# Side-chain changes in a minibinder designed against TssE

The target was the type VI secretion system baseplate subunit TssE from Fibrobacterota.

Target sequence: MNQGLFESITGQFLDQTSIEGVPAGKRRILSIMDHLNRLFNTREGSLPHLKNYGLPDISEIYRKMPHGIEELQNAVKKTIEKYEPRLHKIKVIPQDTDPNEFRLVFILSGELRDGGLVRFQTTFSSQGKSSIAPWKKPE

Starting binder sequence: SNHIDKKYKDVMSDPKDRREVYLIFLFFKGLDDKDDQNKLLDIMRNKVVEPYREKGGDKKDYKTAMDLIKKLRKGEYTDKDLEILGVLLVVFHN

The two are predicted to dock like this:
Amino acid sequence: MNQGLFESITGQFLDQTSIEGVPAGKRRILSIMDHLNRLFNTREGSLPHLKNYGLPDISEIYRKMPHGIEELQNAVKKTIEKYEPRLHKIKVIPQDTDPNEFRLVFILSGELRDGGLVRFQTTFSSQGKSSIAPWKKPE
Amino acid sequence: SNHIDKKYKDVMSDPKDRREVYLIFLFFKGLDDKDDQNKLLDIMRNKVVEPYREKGGDKKDYKTAMDLIKKLRKGEYTDKDLEILGVLLVVFHN
Repeated sequence: MNQGLFESITGQFLDQTSIEGVPAGKRRILSIMDHLNRLFNTREGSLPHLKNYGLPDISEIYRKMPHGIEELQNAVKKTIEKYEPRLHKIKVIPQDTDPNEFRLVFILSGELRDGGLVRFQTTFSSQGKSSIAPWKKPE
Repeated sequence: SNHIDKKYKDVMSDPKDRREVYLIFLFFKGLDDKDDQNKLLDIMRNKVVEPYREKGGDKKDYKTAMDLIKKLRKGEYTDKDLEILGVLLVVFHN
């Protein structure tokens, strides 16, 4: 088994707790994911009545690399905390990326009010498009 | 205190190793819950630092890493402390 250092540490951190509960979480998880997709693809300041909704310009983040990663990490955490009230205890965990793909990847970990654990993988491209999917533990 | 300088330079000169140090830095800094921080520090100790020592790794480097983990648990650390811990983790893993 040939795991990188960061992959090994991250994997074990994410393995820490399974939440056993009612399996009726799928529709709620998809609803949260749909909202996060809209939230992450909205430029902060673009909505007149919700000026803080969304994220900073991702192109500007890429111009500030490598320091832009921390800025995006913090921005993602803040906007979820403010605008996605179904999630609590938000953790935004950076992922190692292929240097040739020009994308930033984070794992989002959060808790539902009933204690259920939810995790998503998010990708932020240099063209400013964001995508989100349920996180799958790598083999 | 400068026995680390050579290792620091070697690690930070390699783009892949430097990226791992920075990712570890961001991971820890992104955890604002003390319980989560301590879980991550326990993982670092148990998966990297202790095995290094058990395989005959340098006792002085081991003690430096353990002292840095202790500083991080107390919340009395600098960004440099965290960066140096990351460097040592890369050294111990390689």

All structures and all effects of sequence changes described here were computed, not measured.

## 1. Phe27Asp/Lys29His/Leu31Ile

The Phe27Asp/Lys29His/Leu31Ile variant was predicted to have far lower affinity than the template (the best design so far, here the starting binder). Binder Phe27, in helix 2, had rested against target Phe6, Thr10, Phe13 and Ile93, and loop residue Leu31 against target Phe13 and Lys91. Lys29 had only grazed target Glu70. The variant could not be placed reliably on the target. Burying a charged aspartate among nonpolar groups is a plausible cause, although the changes were not separated.

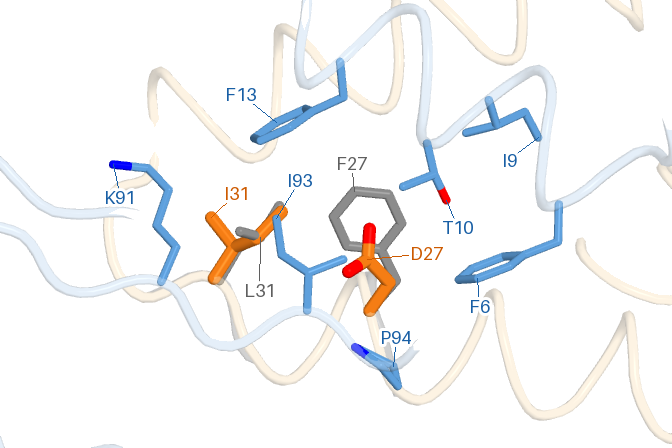
Phe27Asp and Leu31Ile overlaid on the template's pose near target Phe6, Phe13 and Ile93, with old side chains gray, new ones orange and target residues blue. These views use one predicted model apiece and draw its polar contacts as dashes; the discussion ignores those that don't recur across predictions.

## 2. Leu26His

The Leu26His variant's predicted affinity sank below the template's. Binder Leu26, in helix 2, had packed against target Ile69 and Glu70, with a backbone hydrogen bond to Gln73. Histidine yielded no dependable model of the complex. It has the same backbone to offer, so the likelier problem was a flat, polar ring replacing a branched hydrocarbon.

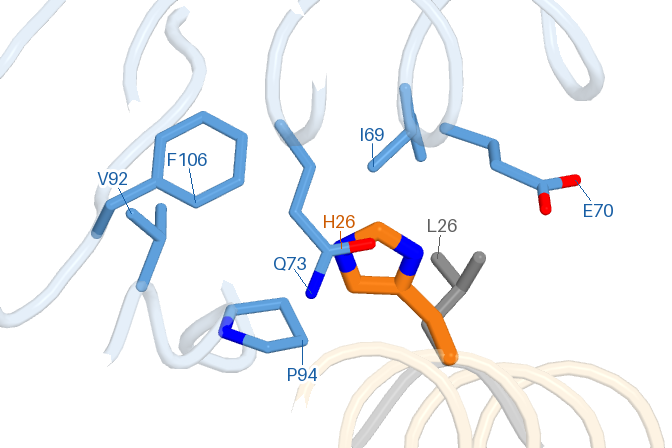
Leu26His overlaid on the template's pose near target Ile69, Glu70 and Gln73.

## 3. Leu23Gln

When Leu23Gln was assessed, the binder was predicted to underperform the template. Leu23, also in helix 2, had lain against target Phe6 and Asp96, and with glutamine the binding position became uncertain. An amide gives up water when buried, and it probably matched the Phe6 ring less well than leucine did.

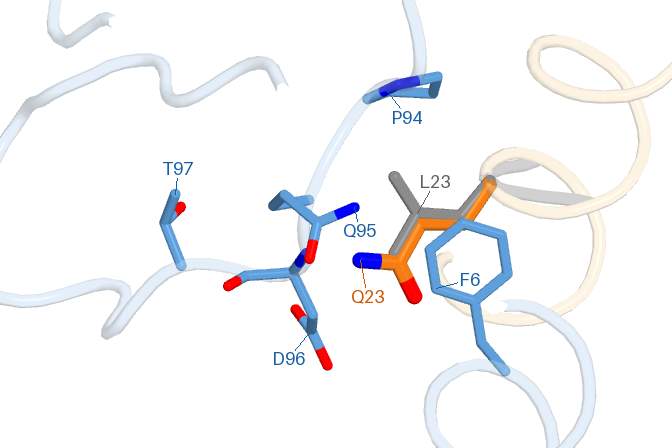
Leu23Gln overlaid on the template's pose near target Phe6, Pro94 and Asp96.

## 4. Ile43Tyr

For the binder in complex with the target, Ile43Tyr was predicted to reduce affinity sharply. From helix 3, binder Ile43 had nestled against Ile9, Gln12 and Phe13 on a target helix. No reliable complex emerged with tyrosine, whose long, rigid side chain may have been too large for that space.

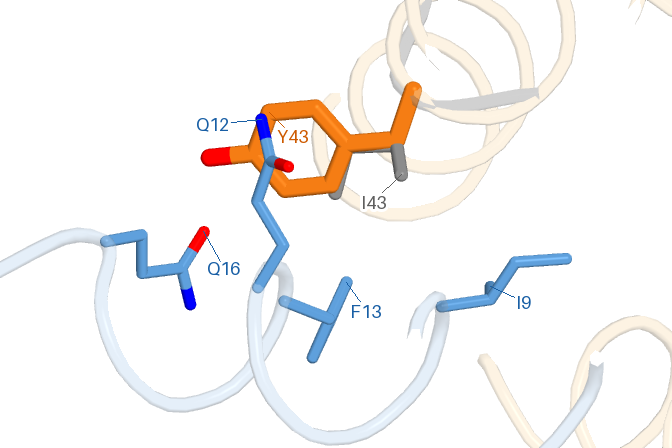
Ile43Tyr overlaid on the template's pose near target Ile9, Gln12 and Phe13.

## 5. Arg19Ile

The Arg19Ile variant's computed affinity fell below the template's. Binder Arg19, in helix 2, had formed a salt bridge with Asp96 in a target loop, and the variant had no well-defined binding position. Isoleucine removed the charge, but it is also short and branched close to the backbone, so it may have lacked the reach to make a substitute contact.

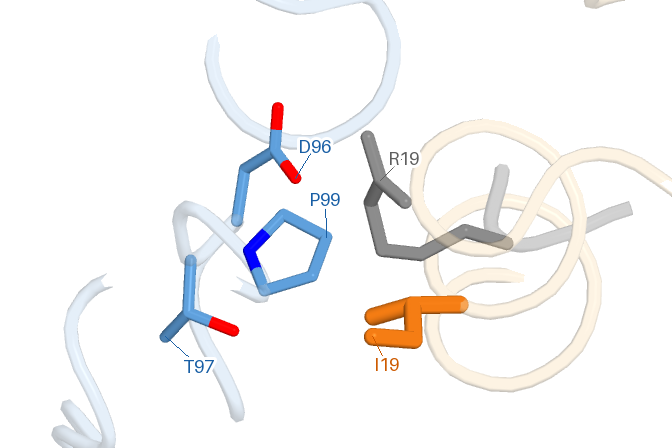
Arg19Ile beside target Asp96, Thr97 and Pro99.

## 6. Leu23Met

With Leu23Met, the binder was expected to bind less well than the template. Leucine's packing against target Phe6 and Asp96 again gave way to an uncertain complex. Because methionine is nonpolar, hydrophobicity alone seemed insufficient here. Both it and glutamine lack leucine's compact, forked shape, which suggests that the fit mattered.

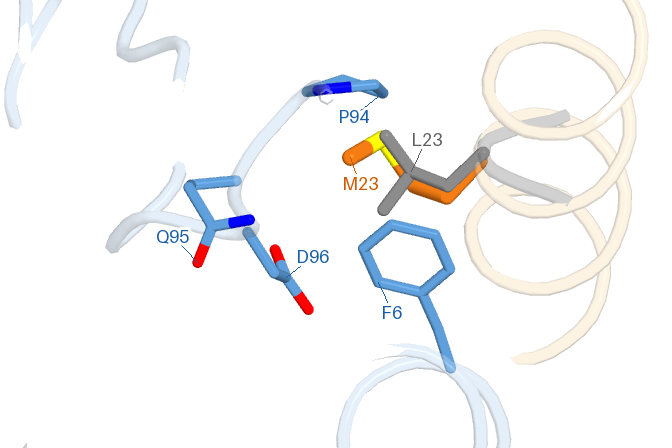
Leu23Met beside target Phe6, Pro94 and Asp96.

## 7. Asp32Pro

Asp32Pro was predicted to be an affinity-reducing change. Binder Asp32, in the loop between helices 2 and 3, had made a salt bridge with target Lys77 while lying near the like-charged Glu81. The proline variant could not be positioned with confidence. Besides removing the charge, proline restricts the backbone and may have distorted the loop that carries Leu31.

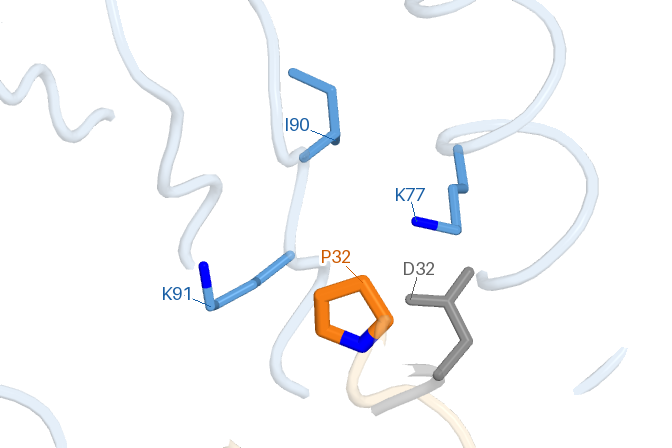
Asp32Pro overlaid on the template's pose near target Lys77 and Lys91.

## 8. Glu20Gln

The Glu20Gln variant's predicted affinity rose above the template's. Binder Glu20, in helix 2, had packed against target Leu5 and hydrogen-bonded to the backbone of Leu5 and Phe6. Glutamine kept the Phe6 bond, let go of Leu5 and added a hydrogen bond to target Asp96. Its neutral amide can donate to a carboxylate that glutamate would repel, which probably explains the gain. This variant became the template.

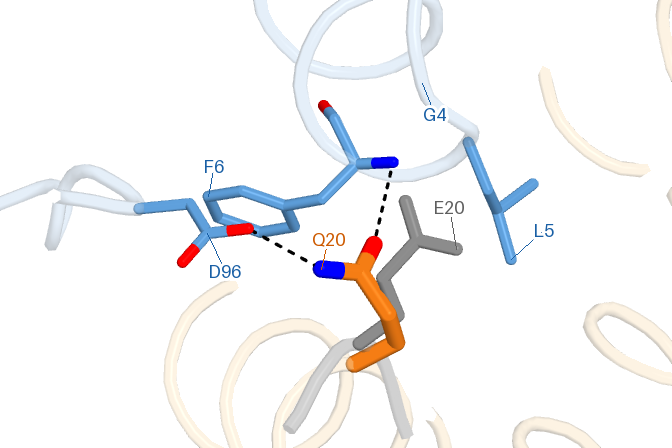
Glu20Gln beside target Leu5, Phe6 and Asp96.

## 9. Leu31Lys/Asp32Glu/Leu89Phe

When Leu31Lys/Asp32Glu/Leu89Phe was assessed, the binder was predicted to fall far short of the template. Binder Leu31 had covered target Phe13 and Lys91, Asp32 had paired with target Lys77, and Leu89, in helix 5, had only brushed target Leu5 and Ile9. No trustworthy complex was obtained. A new lysine beside target Lys91 could have caused repulsion, and the larger phenylalanine could have caused crowding, but neither was tested alone.

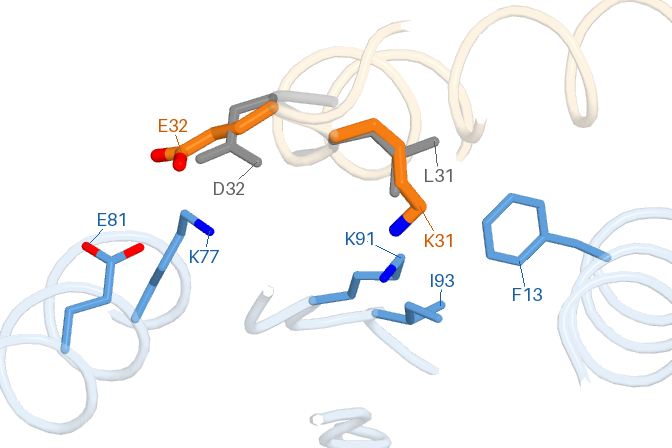
Leu31Lys and Asp32Glu overlaid on the template's pose near target Phe13, Lys77 and Lys91.

## 10. Arg19Met/Met44Phe/Val48Ile

In the modelled complex, Arg19Met/Met44Phe/Val48Ile enhanced affinity. Binder Met19 traded the salt bridge with target Asp96 for packing against Ile69, so that bridge was not indispensable. In helix 3, Met44 and Val48 had scarcely reached the target, whereas Phe44 met target Ile9 and Ile48 met both Leu5 and Ile9.

Elsewhere, binder Lys39 gained packing against target Phe13 and a salt bridge with the target's Glu20, while binder Gln20 lost its bond to the Phe6 backbone. Fuller nonpolar coverage probably helped, though no single change can take the credit. The whole set passed into the template.

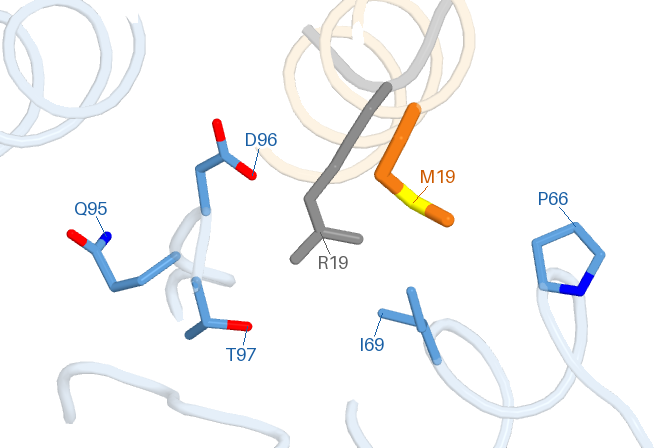
Arg19Met beside target Pro66, Ile69 and Asp96.

## 11. Met19Trp

The Met19Trp variant's predicted affinity dropped below the template's. Tryptophan kept methionine's contact with target Ile69, added packing against Pro99, and hydrogen-bonded to Asp96 and the Thr97 backbone. However, binder Leu31 lost touch with target Lys91, and binder Lys39 with target Phe13 and Glu20. The bulky ring may have shifted the binder, so that local gains cost contacts farther away.

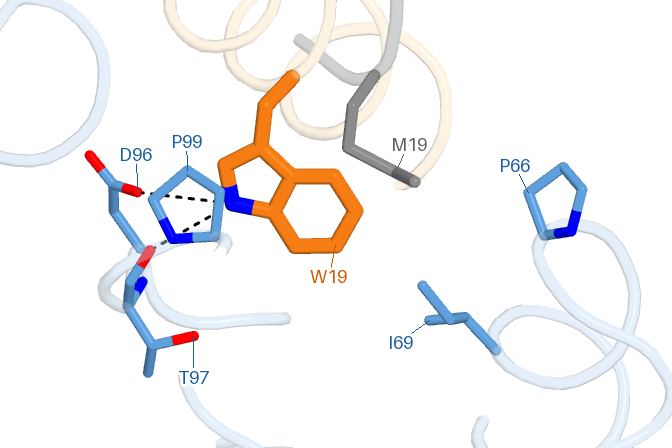
Met19Trp beside target Ile69, Asp96, Thr97 and Pro99.

## 12. Leu23Met/Leu26Arg/His93Leu

With Leu23Met/Leu26Arg/His93Leu, the binder was predicted to perform far worse than the template. Binder Leu23 had by now been touching target Phe6, Ile69, Pro94 and Asp96. Leu26 had rested on target Ile69 and Glu70, and His93, in helix 5, on target Leu5. The variant's placement was unreliable. Leu23Met had already been unfavorable alone, and arginine put a charge beside Ile69, but each change's share remained unknown.

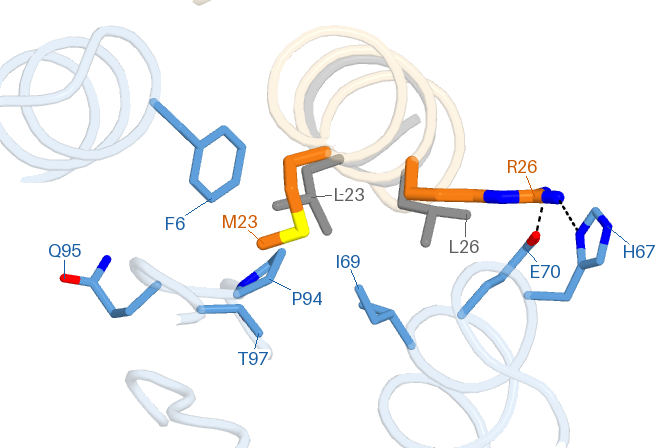
Leu23Met and Leu26Arg beside target Phe6, Ile69, Glu70 and Pro94.

## 13. Gln20Ser/Tyr22Ala/Lys39Arg

Gln20Ser/Tyr22Ala/Lys39Arg was computed to be strongly affinity-reducing. Binder Gln20 had hydrogen-bonded to target Asp96, Tyr22 in helix 2 had packed against target Pro66, and Lys39 had engaged target Phe13 and Glu20. The model gave no dependable arrangement for the variant. Serine may have been too short to reach Asp96 and alanine too small to cover Pro66, while arginine at least preserved the charge. Their effects could not be separated here.

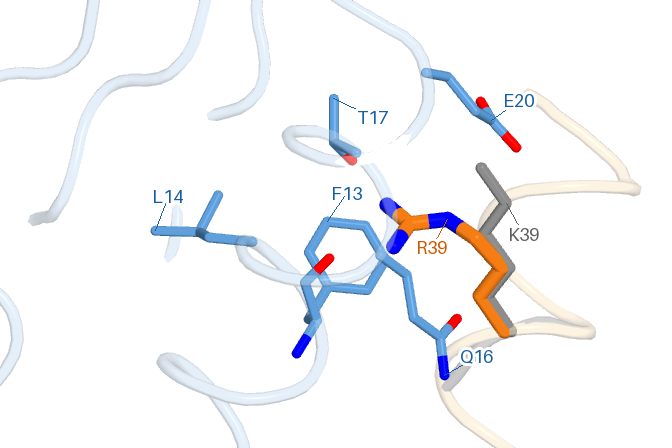
Lys39Arg overlaid on the template's pose near target Phe13, Gln16 and Glu20.

## 14. Tyr22Asn

The Tyr22Asn variant's predicted affinity sank far below the template's. With asparagine in place of the binder ring that had lain against target Pro66, the complex became poorly defined. Aromatic faces pack well against proline rings, and a small polar amide probably could not supply that surface.

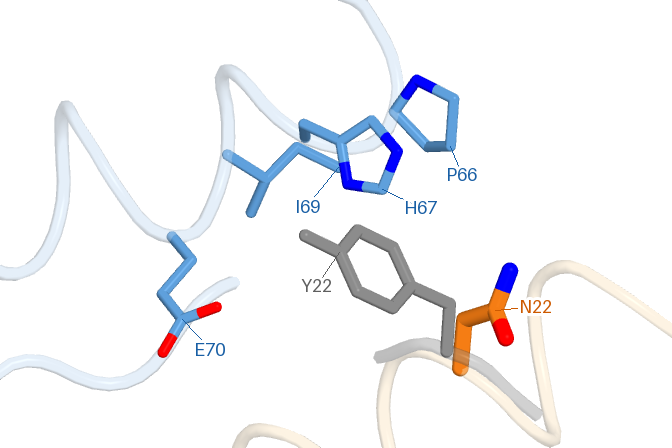
Tyr22Asn beside target Pro66, His67 and Ile69.

## 15. Asp32Glu

When Asp32Glu was assessed, the binder was predicted to perform about like the template, which was retained. Aspartate's salt bridge with target Lys77 dwindled to a glancing contact with the longer glutamate. The bridge therefore seemed to contribute little, and proline's earlier penalty more likely reflected backbone strain or the complete loss of charge.

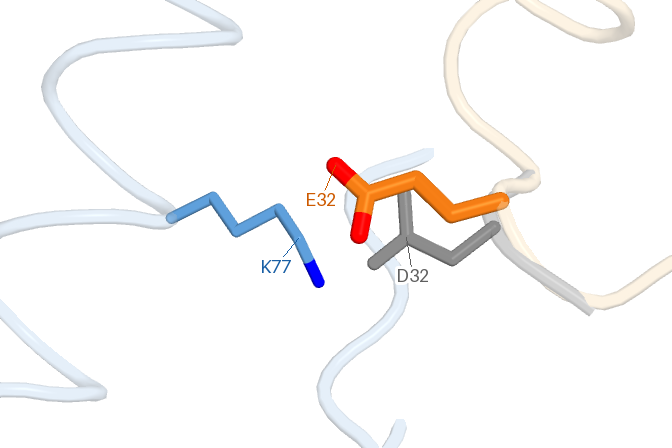
Asp32Glu beside target Lys77.

## 16. Tyr22Asp

For the modelled complex, Tyr22Asp was a strongly affinity-reducing change. Binder Tyr22 had covered target Pro66, and with aspartate no reliable binding position was found. The added charge may have been unwelcome, but neutral asparagine had also fared very poorly, so losing the ring was the simpler explanation.

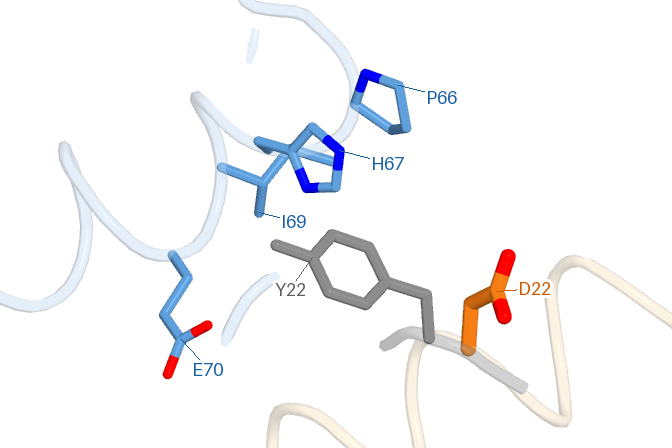
Tyr22Asp beside target Pro66, Ile69 and Glu70.

## 17. Asp17Gln

The Asp17Gln variant's predicted affinity climbed above the template's. Neither side chain at this helix 2 position made a lasting contact with the target. Binder Lys39 even lost its salt bridge with target Glu20, and binder Ile48 its packing against target Leu5, so the contacts did not explain the gain. Glutamine generally suits helices better than aspartate does, which may have helped. The change was carried forward.

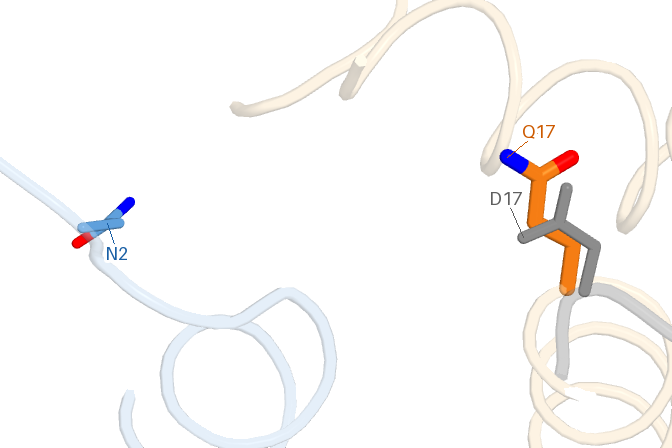
Asp17Gln shown with target Asn2.

## 18. Phe27Met

With Phe27Met, the binder was predicted to outperform the template. Binder Phe27 had been packing against target Ile9, Thr10, Phe13, Ile93 and Pro94. Methionine kept Ile9, Ile93 and Pro94, released Thr10 and Phe13, and reached Phe6.

Binder Gln20 also gained packing against target Asp96, and Ile48 regained target Leu5. Binder Leu23 lost target Pro94, and Asp32 no longer lay near target Glu81. A flexible nonpolar chain may have let the surfaces settle together better than the rigid ring had. The change was kept.

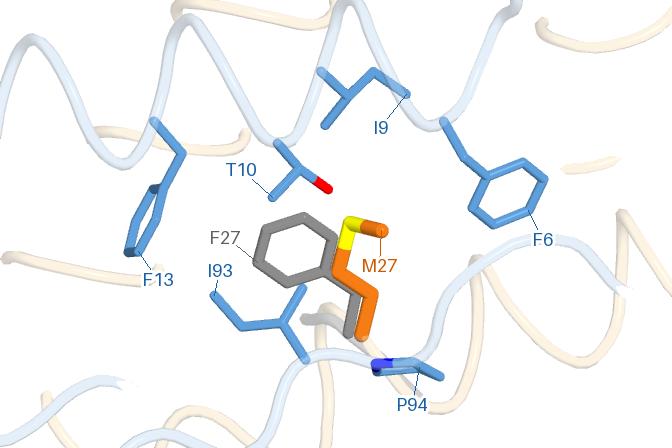
Phe27Met beside target Phe6, Ile9, Ile93 and Pro94.

## The best design

The best design was Asp17Gln/Arg19Met/Glu20Gln/Phe27Met/Met44Phe/Val48Ile. Its interface was modelled with confidence, and its predicted affinity was far above the starting binder's.

Final binder sequence: SNHIDKKYKDVMSDPKQRMQVYLIFLMFKGLDDKDDQNKLLDIFRNKIVEPYREKGGDKKDYKTAMDLIKKLRKGEYTDKDLEILGVLLVVFHN

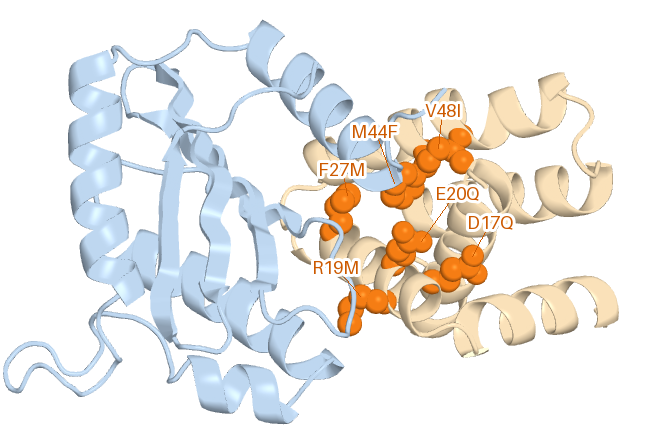
The whole final complex, with the target pale blue, the binder pale orange and side chains that differ from the start as orange spheres.

## What this target wants from a binder

The predictions favored well-fitted nonpolar side chains along binder helix 2: an aromatic ring at 22 against target Pro66, leucines at 23 and 26 against target Phe6, Ile69 and Glu70, and methionine at 27 against target Phe6, Ile9, Ile93 and Pro94. In helix 3, they favored keeping Ile43 against target Ile9, Gln12 and Phe13. Binder Phe44 and Ile48 extended the coverage of target Leu5 and Ile9, and Met19 reached target Ile69 and Pro99, although these were favored only as a group.

Among polar positions, the models preferred glutamine at binder 20, where it could hydrogen-bond to target Asp96, and at 17, for unclear reasons. Either acidic residue served at 32. Binder Leu31, Asp36 and Leu40 covered target Phe13, with Asp36 also pairing with target Lys91, but their individual importance was not tested.

The predictions argued against small polar residues at binder 22, glutamine or methionine at 23, histidine at 26, tyrosine at 43, proline at 32, and isoleucine or tryptophan at 19. New charges at 26, 27 and 31 were also suspect, though they appeared only alongside other changes. Overall, the models favored side chains whose shape suited the site over those that were simply larger or made more local contacts.